The starting design is an antibody Fv modelled against a bacterial Ig domain-containing protein from Pseudomonas.

Target sequence: MTKENEPTQALPPQIQAPAANTTVPSPVTISGLVPLEGATVTVEDSTGKLGVAVAIGHNWSLTVVMTPGAHHISAYVSFPVVSGSTERKFVVK

Starting design: VH: EVQLVESGGGLVQPGGSLRLSCAASGFTFSYYIMNWVRQAPGKGLEWVSYIRPYGSTTYYADSVKGRFTISRDNAKNSLYLQMNSLRAEDTAVYYCAREGVVVIGTYAGNAFDYWGQGTLVTVSS VL: DIVMTQSPLSLPVTPGEPASISCRSSQSLLQSNGANVLDWYLQKPGQSPQLLIYLASNRASGVPDRFSGSGSGTDFTLKISRVEAEDVGVYYCMQSVGKTTFGQGTRLEIK

Folding the sequences together gives this model.
Amino acid sequence: MTKENEPTQALPPQIQAPAANTTVPSPVTISGLVPLEGATVTVEDSTGKLGVAVAIGHNWSLTVVMTPGAHHISAYVSFPVVSGSTERKFVVK
Amino acid sequence: EVQLVESGGGLVQPGGSLRLSCAASGFTFSYYIMNWVRQAPGKGLEWVSYIRPYGSTTYYADSVKGRFTISRDNAKNSLYLQMNSLRAEDTAVYYCAREGVVVIGTYAGNAFDYWGQGTLVTVSS
Amino acid sequence: DIVMTQSPLSLPVTPGEPASISCRSSQSLLQSNGANVLDWYLQKPGQSPQLLIYLASNRASGVPDRFSGSGSGTDFTLKISRVEAEDVGVYYCMQSVGKTTFGQGTRLEIK
């Protein structure tokens, strides 16, 4: 059997909180769902990595101290296979 | 076996350009974040840049931002570093490193689990 | 950026004796889930760095049990219970919160 395709991109995580374009206090809880149980999710912003969460079932959560102002984060599955990212914008007060 | 082989180092004048390559084998390249780390002669390690496998997501150390461009070609299992506007302080051995996620129970972190042998870049008049 | 400060920078050791290397970070490396995101690497003479300890206290595959890591928050220690000749090299601590940074290195030598 010949392989027909290159490896496909793994499915990205969902971000459920913070809700898009809302204002939240620090520390910020960033959370959502992953397609694969027990996968890790890495969250990044323009400064780099904010942290890594291990999903419990499909649920992942990361709590981060963030400076006041507008923030743009990316979340991606980082284990077992690095996925594409899901983006989220919000404001920290 | 996981192997990472850098190439493209050499002697270059200040203000010049150079492109480094890192050939990967023994693992599925497109599953991993890849990094460049450098070491000036007789000095410690300095992280330079990383690139996620998908999209154009890249990050740079402040010392190289705007001058260096990391890229990859997943079909060729290759990582690249385009270095422009080179300075004497860019003189170093450049390593490519694979970034793995390490997990213990509910704890996770990132570590550089495989490194190449490095390629020397010398920037001098 | 998080500054990683190692002590000592030079460590001559008699074979068979213990060694201890300190790493201090300018900000806490303790994550909300309780993990300390701090790694140790060893660079043997003429070689590339290799992963030794991850998440402050966990040995990488193939690392002898004479190596142990400890610490939390901002203060971390690498210990070698009984130094062997093959342990010669430069030890680096590293953190990957935000932008990755390394300590200055600790050169371990046999005296």
């Amino acid at each position: 059997m010949t392989k027909e395709n290159e490896p496909t991109q793994a499915l990205p995580p969902q971000i459920q909180a913070p809700a898009a374009n809302t204002t939240v206090p620090s520390p910020v809880t960033i959370s959502g769902l992953v397609p694969l149980e027990g996968a890790t999710v890495t969250v990044e912003d323009s400064t780099g990595k904010l942290g890594v969460a291990v999903a419990i079932g499909h649920n992942w959560s990361l709590t981060v101290v963030m400076t006041p102002g507008a923030h743009h984060i990316s979340a991606y599955v980082s284990f077992p296979v690095v996925s594409g990212s899901t983006e989220r914008k919000f404001v920290v007060k | 076996e996981v192997q990472l082989v850098e190439s493209g180092g050499g002697l270059v004048q200040p203000g010049g350009s150079l492109r480094l390559s890192c050939a990967a084998s023994g693992f599925t390249f497109s599953y991993y974040i890849m990094n460049w780390v450098r070491q000036a002669p007789g000095k410690g390690l300095e992280w330079v840049s990383y690139i996620r496998p998908y999209g154009s997501t890249t990050y740079y150390a402040d010392s190289v931002k705007g001058r260096f461009t990391i890229s990859r070609d997943n079909a060729k299992n290759s990582l690249y570093l385009q270095m422009n506007s080179l300075r004497a302080e860019d003189t170093a051995v450049y390593y490519c490193a694979r970034e793995g996620v390490v997990v213990i129970g509910t704890y996770a972190g990132n570590a550089f689990d495989y490194w190449g042998q490095g390629t020397l870049v010398t920037v001098s008049s | 950026d998080i500054v990683m400060t190692q002590s000592p920078l030079s460590l001559p050791v008699t074979p068979g004796e213990p060694a201890s290397i300190s790493c201090r970070s300018s900000q806490s490396l303790l994550q909300s889930n309780g993990a300390n995101v701090l790694d140790w690497y060893l660079q043997k003479p003429g070689q590339s760095p290799q992963l030794l300890i991850y998440l402050a206290s966990n040995r990488a595959s193939g690392v002898p049990d004479r190596f142990s890591g400890s610490g939390s928050g901002t203060d971390f220690t690498l210990k070698i219970s009984r130094v062997e000749a093959e342990d010669v090299g430069v030890y680096y601590c590293m953190q990957s919160v935000g932008k990755t940074t390394f300590g200055q290195g600790t050169r371990l030598e046999i005296k």

Residues are numbered sequentially along each chain shown, rather than by an antibody scheme. Every structure and every effect on binding described here is computed, not measured.

The heavy chain supplies most of the interface. In CDR-H2, heavy Y50 and Y59 hydrogen-bond to E44 on a target strand, and heavy R52 forms a salt bridge with it. Target K49, in a nearby loop, pairs with heavy E99, rests against heavy N110 and shares a backbone hydrogen bond with light G98.

Packing contacts surround this polar center. Heavy Y31, I33 and P53 cover target Y76, V81 and V82, while heavy Y54 reaches target Q9. In CDR-H3, heavy V101 lies against target T40, S78 and F79, and heavy A108 against target V52. Light S32 meets target T63. Each step makes its replacements in the best design so far.

## Step 1: heavy T28I/light G98L

Versus the starting design, the heavy T28I/light G98L variant is probably a far weaker binder. Heavy T28, in CDR-H1, only grazes target P7, whereas light G98, in CDR-L3, bonds to the backbone of target K49. Such a close approach may depend on glycine's small size and flexibility. However, the variant cannot be placed reliably on the target, and neither replacement is tested alone. Both are dropped.

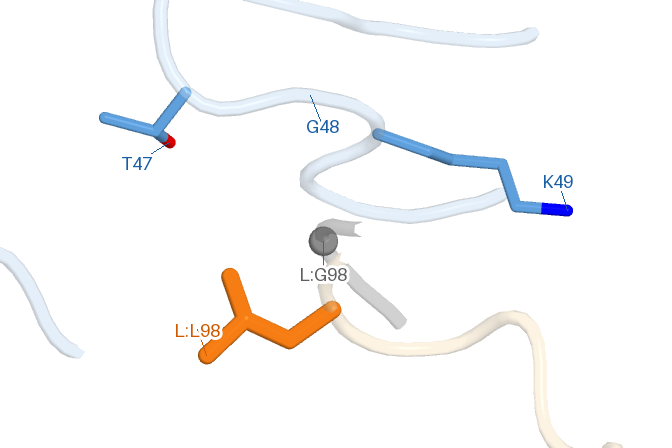
Light G98L beside target T47, G48 and K49, with the old residue in gray, the new one in orange and the target's residues in blue. Each close-up shows one of several predicted models, with close polar atoms joined by dashes; the text counts only contacts that most of the models share.

## Step 2: heavy Y50K

Heavy Y50K is a large predicted regression from the starting design. The tyrosine both hydrogen-bonds to target E44 and lies against it. Lysine might seem a natural partner for glutamate, but the variant yields no trustworthy complex. The ring probably provides a shape and a precisely placed hydroxyl that a flexible, charged chain cannot reproduce. Y50 stays.

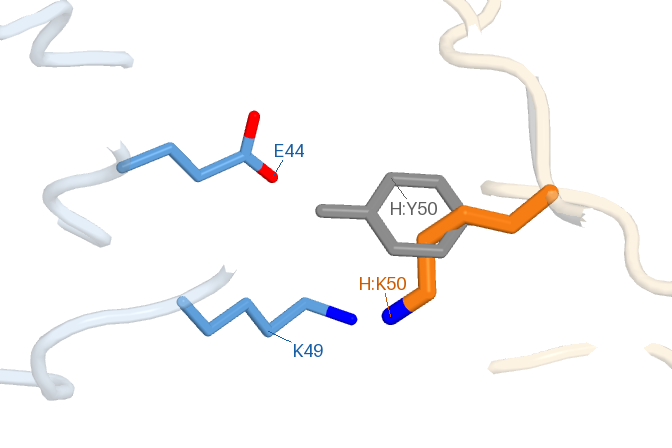
Heavy Y50K, laid onto the earlier design's pose, with target E44 and K49.

## Step 3: light S32T

Light S32T is expected to weaken the complex with the target greatly. The serine, in CDR-L1, sits against target T63, and threonine keeps its hydroxyl while adding only a methyl group. The variant's position on the target is uncertain, and the original contact does not explain so large a loss. The starting design stands.

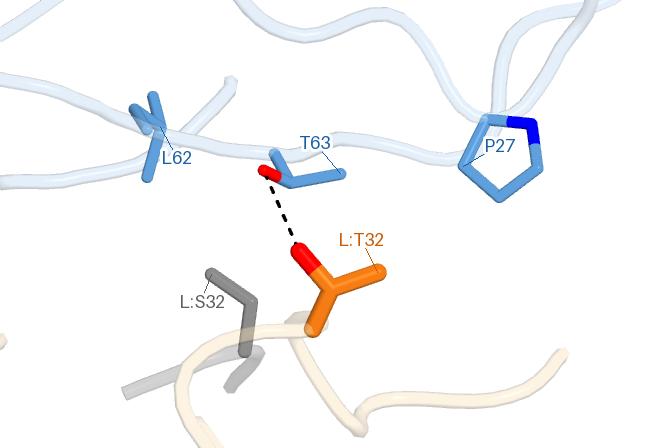
Light S32T with target P27, L62 and T63.

## Step 4: heavy T28Y/R52Y

Where heavy T28Y/R52Y is made, predicted affinity falls steeply. Heavy T28 is peripheral, but heavy R52 pairs with target E44 and leans on target Y76. Tyrosine cannot supply that positive charge, which is a plausible cause of the loss. With simultaneous replacements and no dependable bound structure, the blame cannot be assigned, and neither is kept.

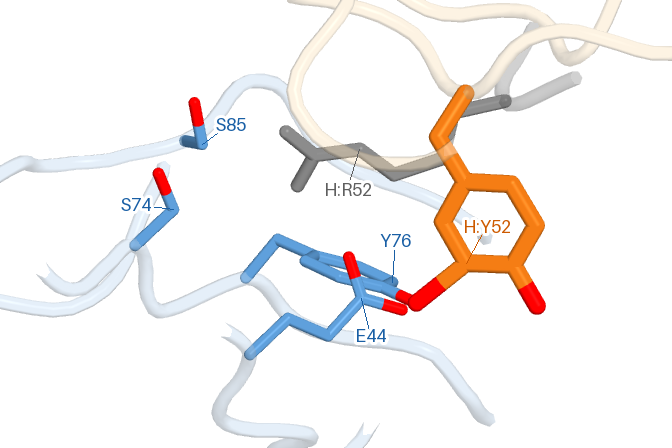
Heavy R52Y with target E44, S74, Y76 and S85.

## Step 5: heavy P53V/N110M

The prediction classes heavy P53V/N110M as strongly affinity-reducing. Heavy P53 contacts target V82 and restrains the CDR-H2 backbone, while heavy N110 gives target K49 a small polar neighbor. Valine could loosen the loop, and methionine could crowd the lysine. No convincing complex emerges to separate these possibilities, and both original residues remain.

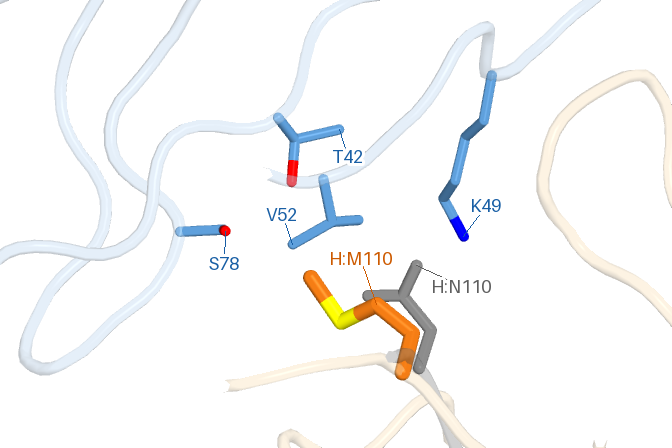
Heavy N110M with target T42, K49, V52 and S78.

## Step 6: heavy Y59R

The heavy Y59R variant's modelled grip on the target is tighter than before. The tyrosine hydrogen-bonds to target E44 and the backbone of D45, and packs against E44, S46 and G48. Arginine gives up that packing but keeps the backbone bond and forms a salt bridge with E44.

Heavy R52 loses its own bridge to target E44, so the glutamate effectively changes partners. Position 59 appears well placed for a long cationic side chain that can reach both the acid and the adjoining loop. Y59R is carried forward.

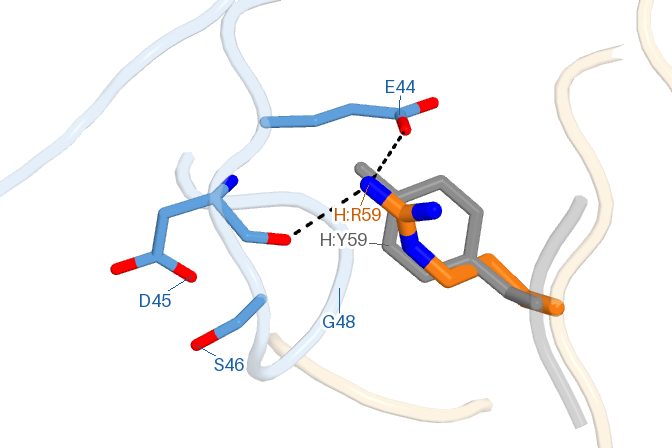
Heavy Y59R with target E44, D45, S46 and G48.

## Step 7: heavy I33R

Versus the best design so far, the heavy I33R variant is predicted to be much the weaker binder. The isoleucine, in CDR-H1, makes hydrophobic contact with target Y76 and V82. Arginine instead bridges to target E44 and hydrogen-bonds to Y76, but it also presses against the like charge of target K49.

Meanwhile, heavy R59 loses its salt bridge, and heavy Y31 shifts its packing from target V81 to V82, losing its backbone hydrogen bond. Repulsion and the disturbance of existing contacts seem to outweigh the new bonds. I33 is retained.

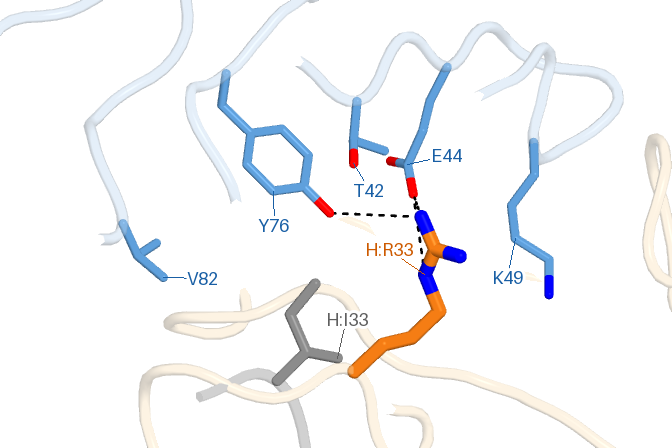
Heavy I33R with target E44, K49, Y76 and V82.

## Step 8: heavy T106D

Heavy T106D marks a sharp computed regression from the best design so far. This CDR-H3 threonine only brushes target V54, and the aspartate variant has no well-defined binding position. A charge beside a hydrophobic residue may be costly, or the loop may change shape, but so slight a contact settles little. The replacement is discarded.

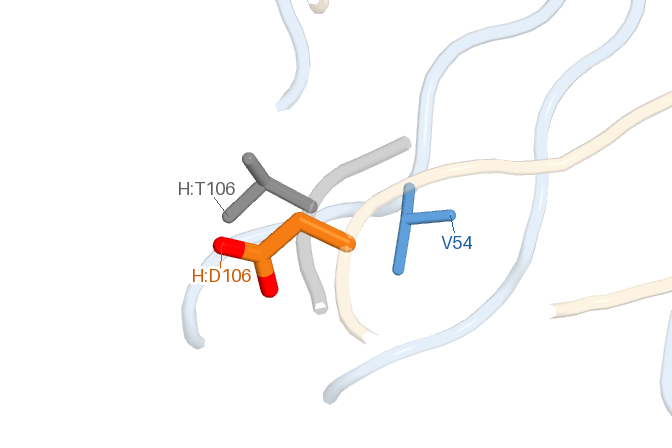
Heavy T106D with target V54.

## Step 9: light Q31V

Light Q31V is expected to leave the complex far weaker. The glutamine, in CDR-L1, makes only glancing contact with target L50 and G51. Valine is shorter, branched and nonpolar, and no reliable placement shows how it would sit. The contacts do not account for this result, and Q31 stays.

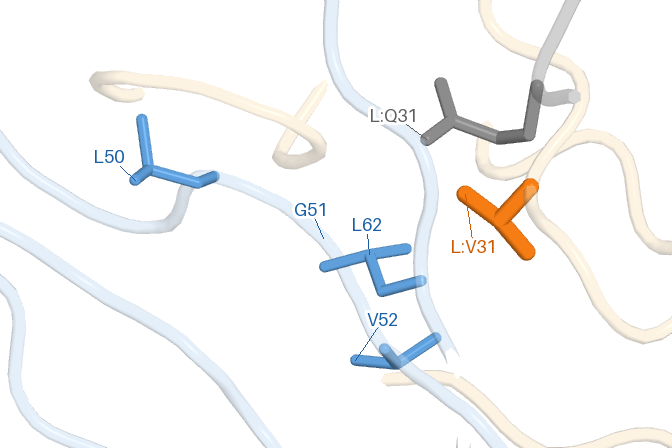
Light Q31V with target L50, G51, V52 and L62.

## Step 10: heavy R52Q

Where heavy R52Q is made, the binder's computed affinity drops a long way. In the best design so far, R52 rests on target Y76 without bridging to E44. Glutamine preserves that packing, and heavy R59 even gains contact with target S46, so the direct contacts leave the loss unexplained. Arginine's charge may help near target E44 even without a salt bridge. R52 is kept.

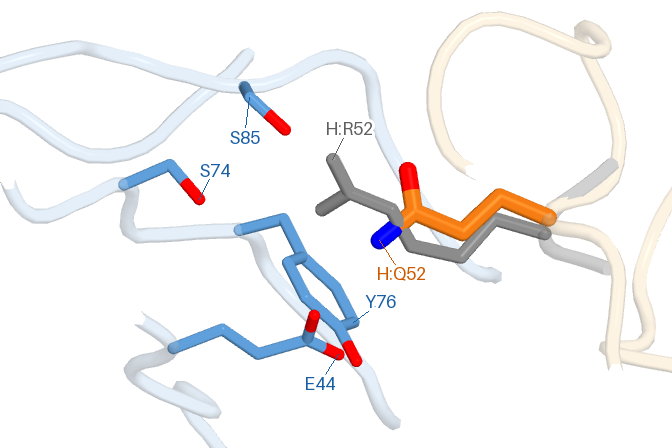
Heavy R52Q with target E44, S74, Y76 and S85.

## Step 11: heavy Y50D/Y54K

Heavy Y50D/Y54K is predicted to be severely affinity-reducing. At this stage heavy Y50 hydrogen-bonds to target E44 and lies against K49, while heavy Y54 covers target Q9, V82 and S83. Both rings are removed, and aspartate would put a negative charge near E44. The variant cannot be positioned with any certainty. Its loss fits the sensitivity of heavy Y50 in step 2, but does not establish what Y54K does alone. Neither replacement goes forward.

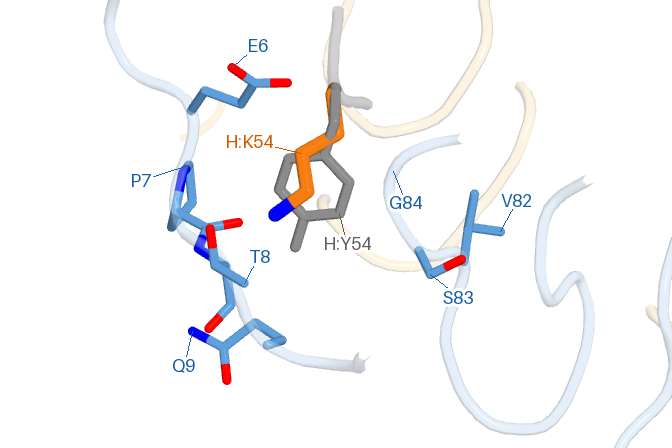
Heavy Y54K, laid onto the earlier design's pose, with target residues including Q9, V82, S83 and G84.

## Step 12: heavy Y107Q

The heavy Y107Q variant is predicted to grip the target more tightly than before. Both tyrosine and glutamine merely skim target V54 from CDR-H3, so no new contact explains the gain. A smaller, more polar side chain may simply suit this edge of the loop. Y107Q joins Y59R in the best design so far.

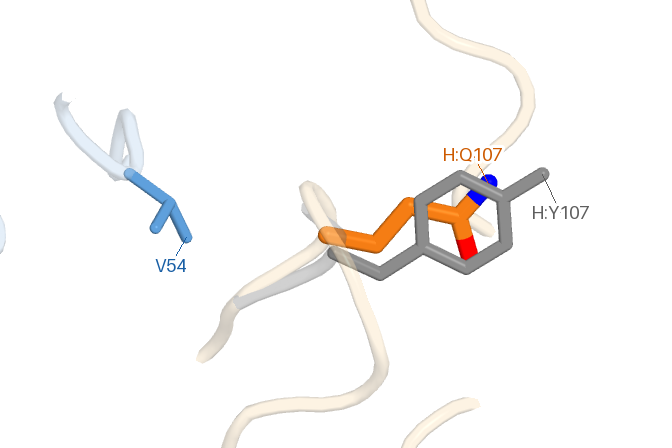
Heavy Y107Q with target V54.

## Step 13: light S32T

Versus the best design so far, the light S32T variant is probably about as good a binder. Serine and threonine each lie against target T63 and hydrogen-bond to its backbone, so the extra methyl appears to fit without adding anything.

The same replacement fares far worse in step 3, before heavy Y59R and Y107Q are present. Its predicted effect therefore depends on the design that receives it. With no gain here, S32 stays.

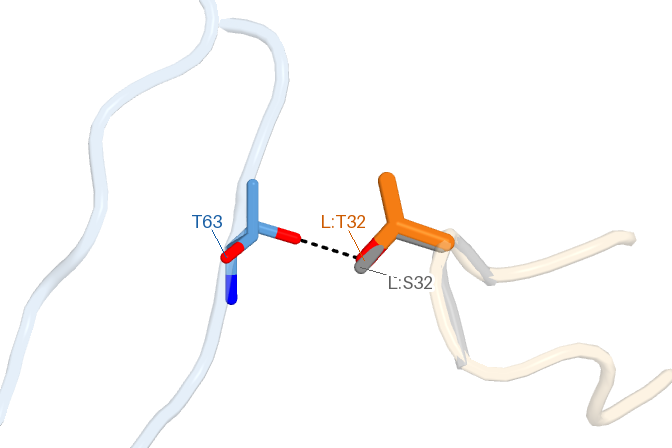
Light S32T with target T63.

## Step 14: heavy Y54D/T57A

Heavy Y54D/T57A is a predicted improvement on the best design so far. Heavy Y54 now has only faint contact with target Q9 and the V82 to G84 stretch, and aspartate remains just within reach of Q9 and G84. Heavy position 57 hardly meets target E44 as either threonine or alanine.

The larger changes occur nearby. Heavy R52 regains its salt bridge with target E44, now alongside heavy R59, and heavy Y50 adds a hydrogen bond to the backbone of target K49. Heavy Y31 trades its backbone bond with target V82 for packing, and heavy I33 loses its packing against target Y76 and V82. Smaller side chains may let CDR-H2 settle better around E44, although neither replacement can be credited alone. Both are carried forward.

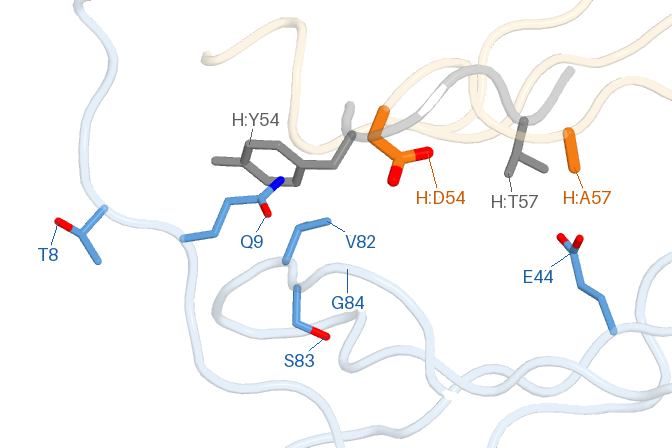
Heavy Y54D/T57A with target residues including Q9, E44, V82 and G84.

## Step 15: heavy R52N

Heavy R52N is expected to weaken the complex by a wide margin. The arginine now bridges to target E44, hydrogen-bonds to S74 and S85, and rests on Y76. The shorter, neutral asparagine still touches and hydrogen-bonds to E44, but makes none of the other contacts.

Heavy Y50 also loses its hold on target E44, and heavy P53 its packing against target V82. New contacts from heavy R59 to target T47 and from light N33 to the backbone of target V52 evidently do not compensate. Together with step 10, this suggests that both charge and reach matter here. R52 remains.

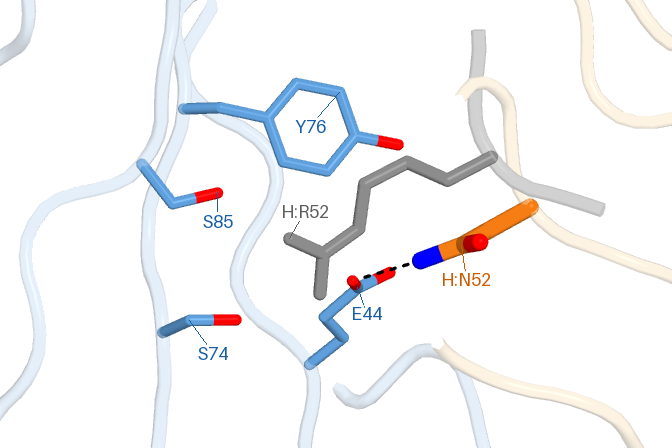
Heavy R52N with target E44, S74, Y76 and S85.

## The resulting design

The best design overall is heavy Y54D/T57A/Y59R/Y107Q, with the light chain unchanged. It is predicted to bind far better than the start, and its interface is modelled with confidence.

Final sequence: VH: EVQLVESGGGLVQPGGSLRLSCAASGFTFSYYIMNWVRQAPGKGLEWVSYIRPDGSATRYADSVKGRFTISRDNAKNSLYLQMNSLRAEDTAVYYCAREGVVVIGTQAGNAFDYWGQGTLVTVSS VL: DIVMTQSPLSLPVTPGEPASISCRSSQSLLQSNGANVLDWYLQKPGQSPQLLIYLASNRASGVPDRFSGSGSGTDFTLKISRVEAEDVGVYYCMQSVGKTTFGQGTRLEIK

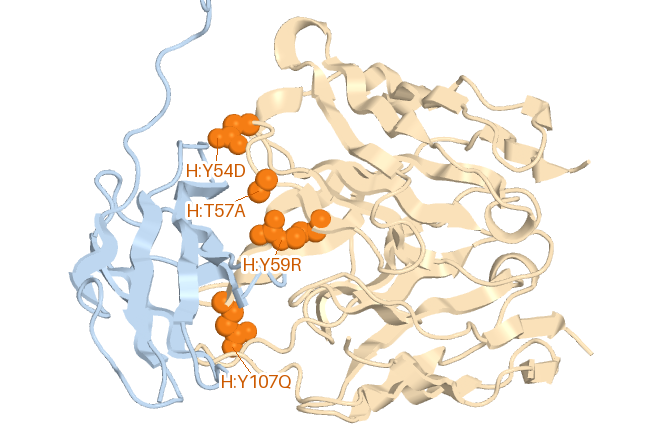
The whole final complex, with the target in pale blue, the binder in pale orange and the side chains that differ from the start as orange spheres.

## What this target wants

The predictions favor a binder organized around target E44 and K49. At E44, they prefer arginine at heavy 52 and 59 and tyrosine at heavy 50. At K49, the best design keeps an acid at heavy 99, asparagine at heavy 110 and the backbone bond from light G98, though none of these is tested alone.

Around that center, heavy Y31 and P53 cover target Y76, V81 and V82, while the compact hydrophobic side chains of heavy V101, V103 and A108 meet the strands bearing target F79 and V52. A small hydroxyl side chain at light 32 serves target T63, with serine the safer choice. At the margins, the predictions favor glutamine at heavy 107, and aspartate at heavy 54 paired with alanine at heavy 57.

They disfavor adding positive charge indiscriminately near target E44, as heavy Y50K and I33R show, and putting a shorter, neutral residue at heavy 52. They also warn against treating lightly contacting positions as free to change: heavy T106D and light Q31V both carry large predicted losses.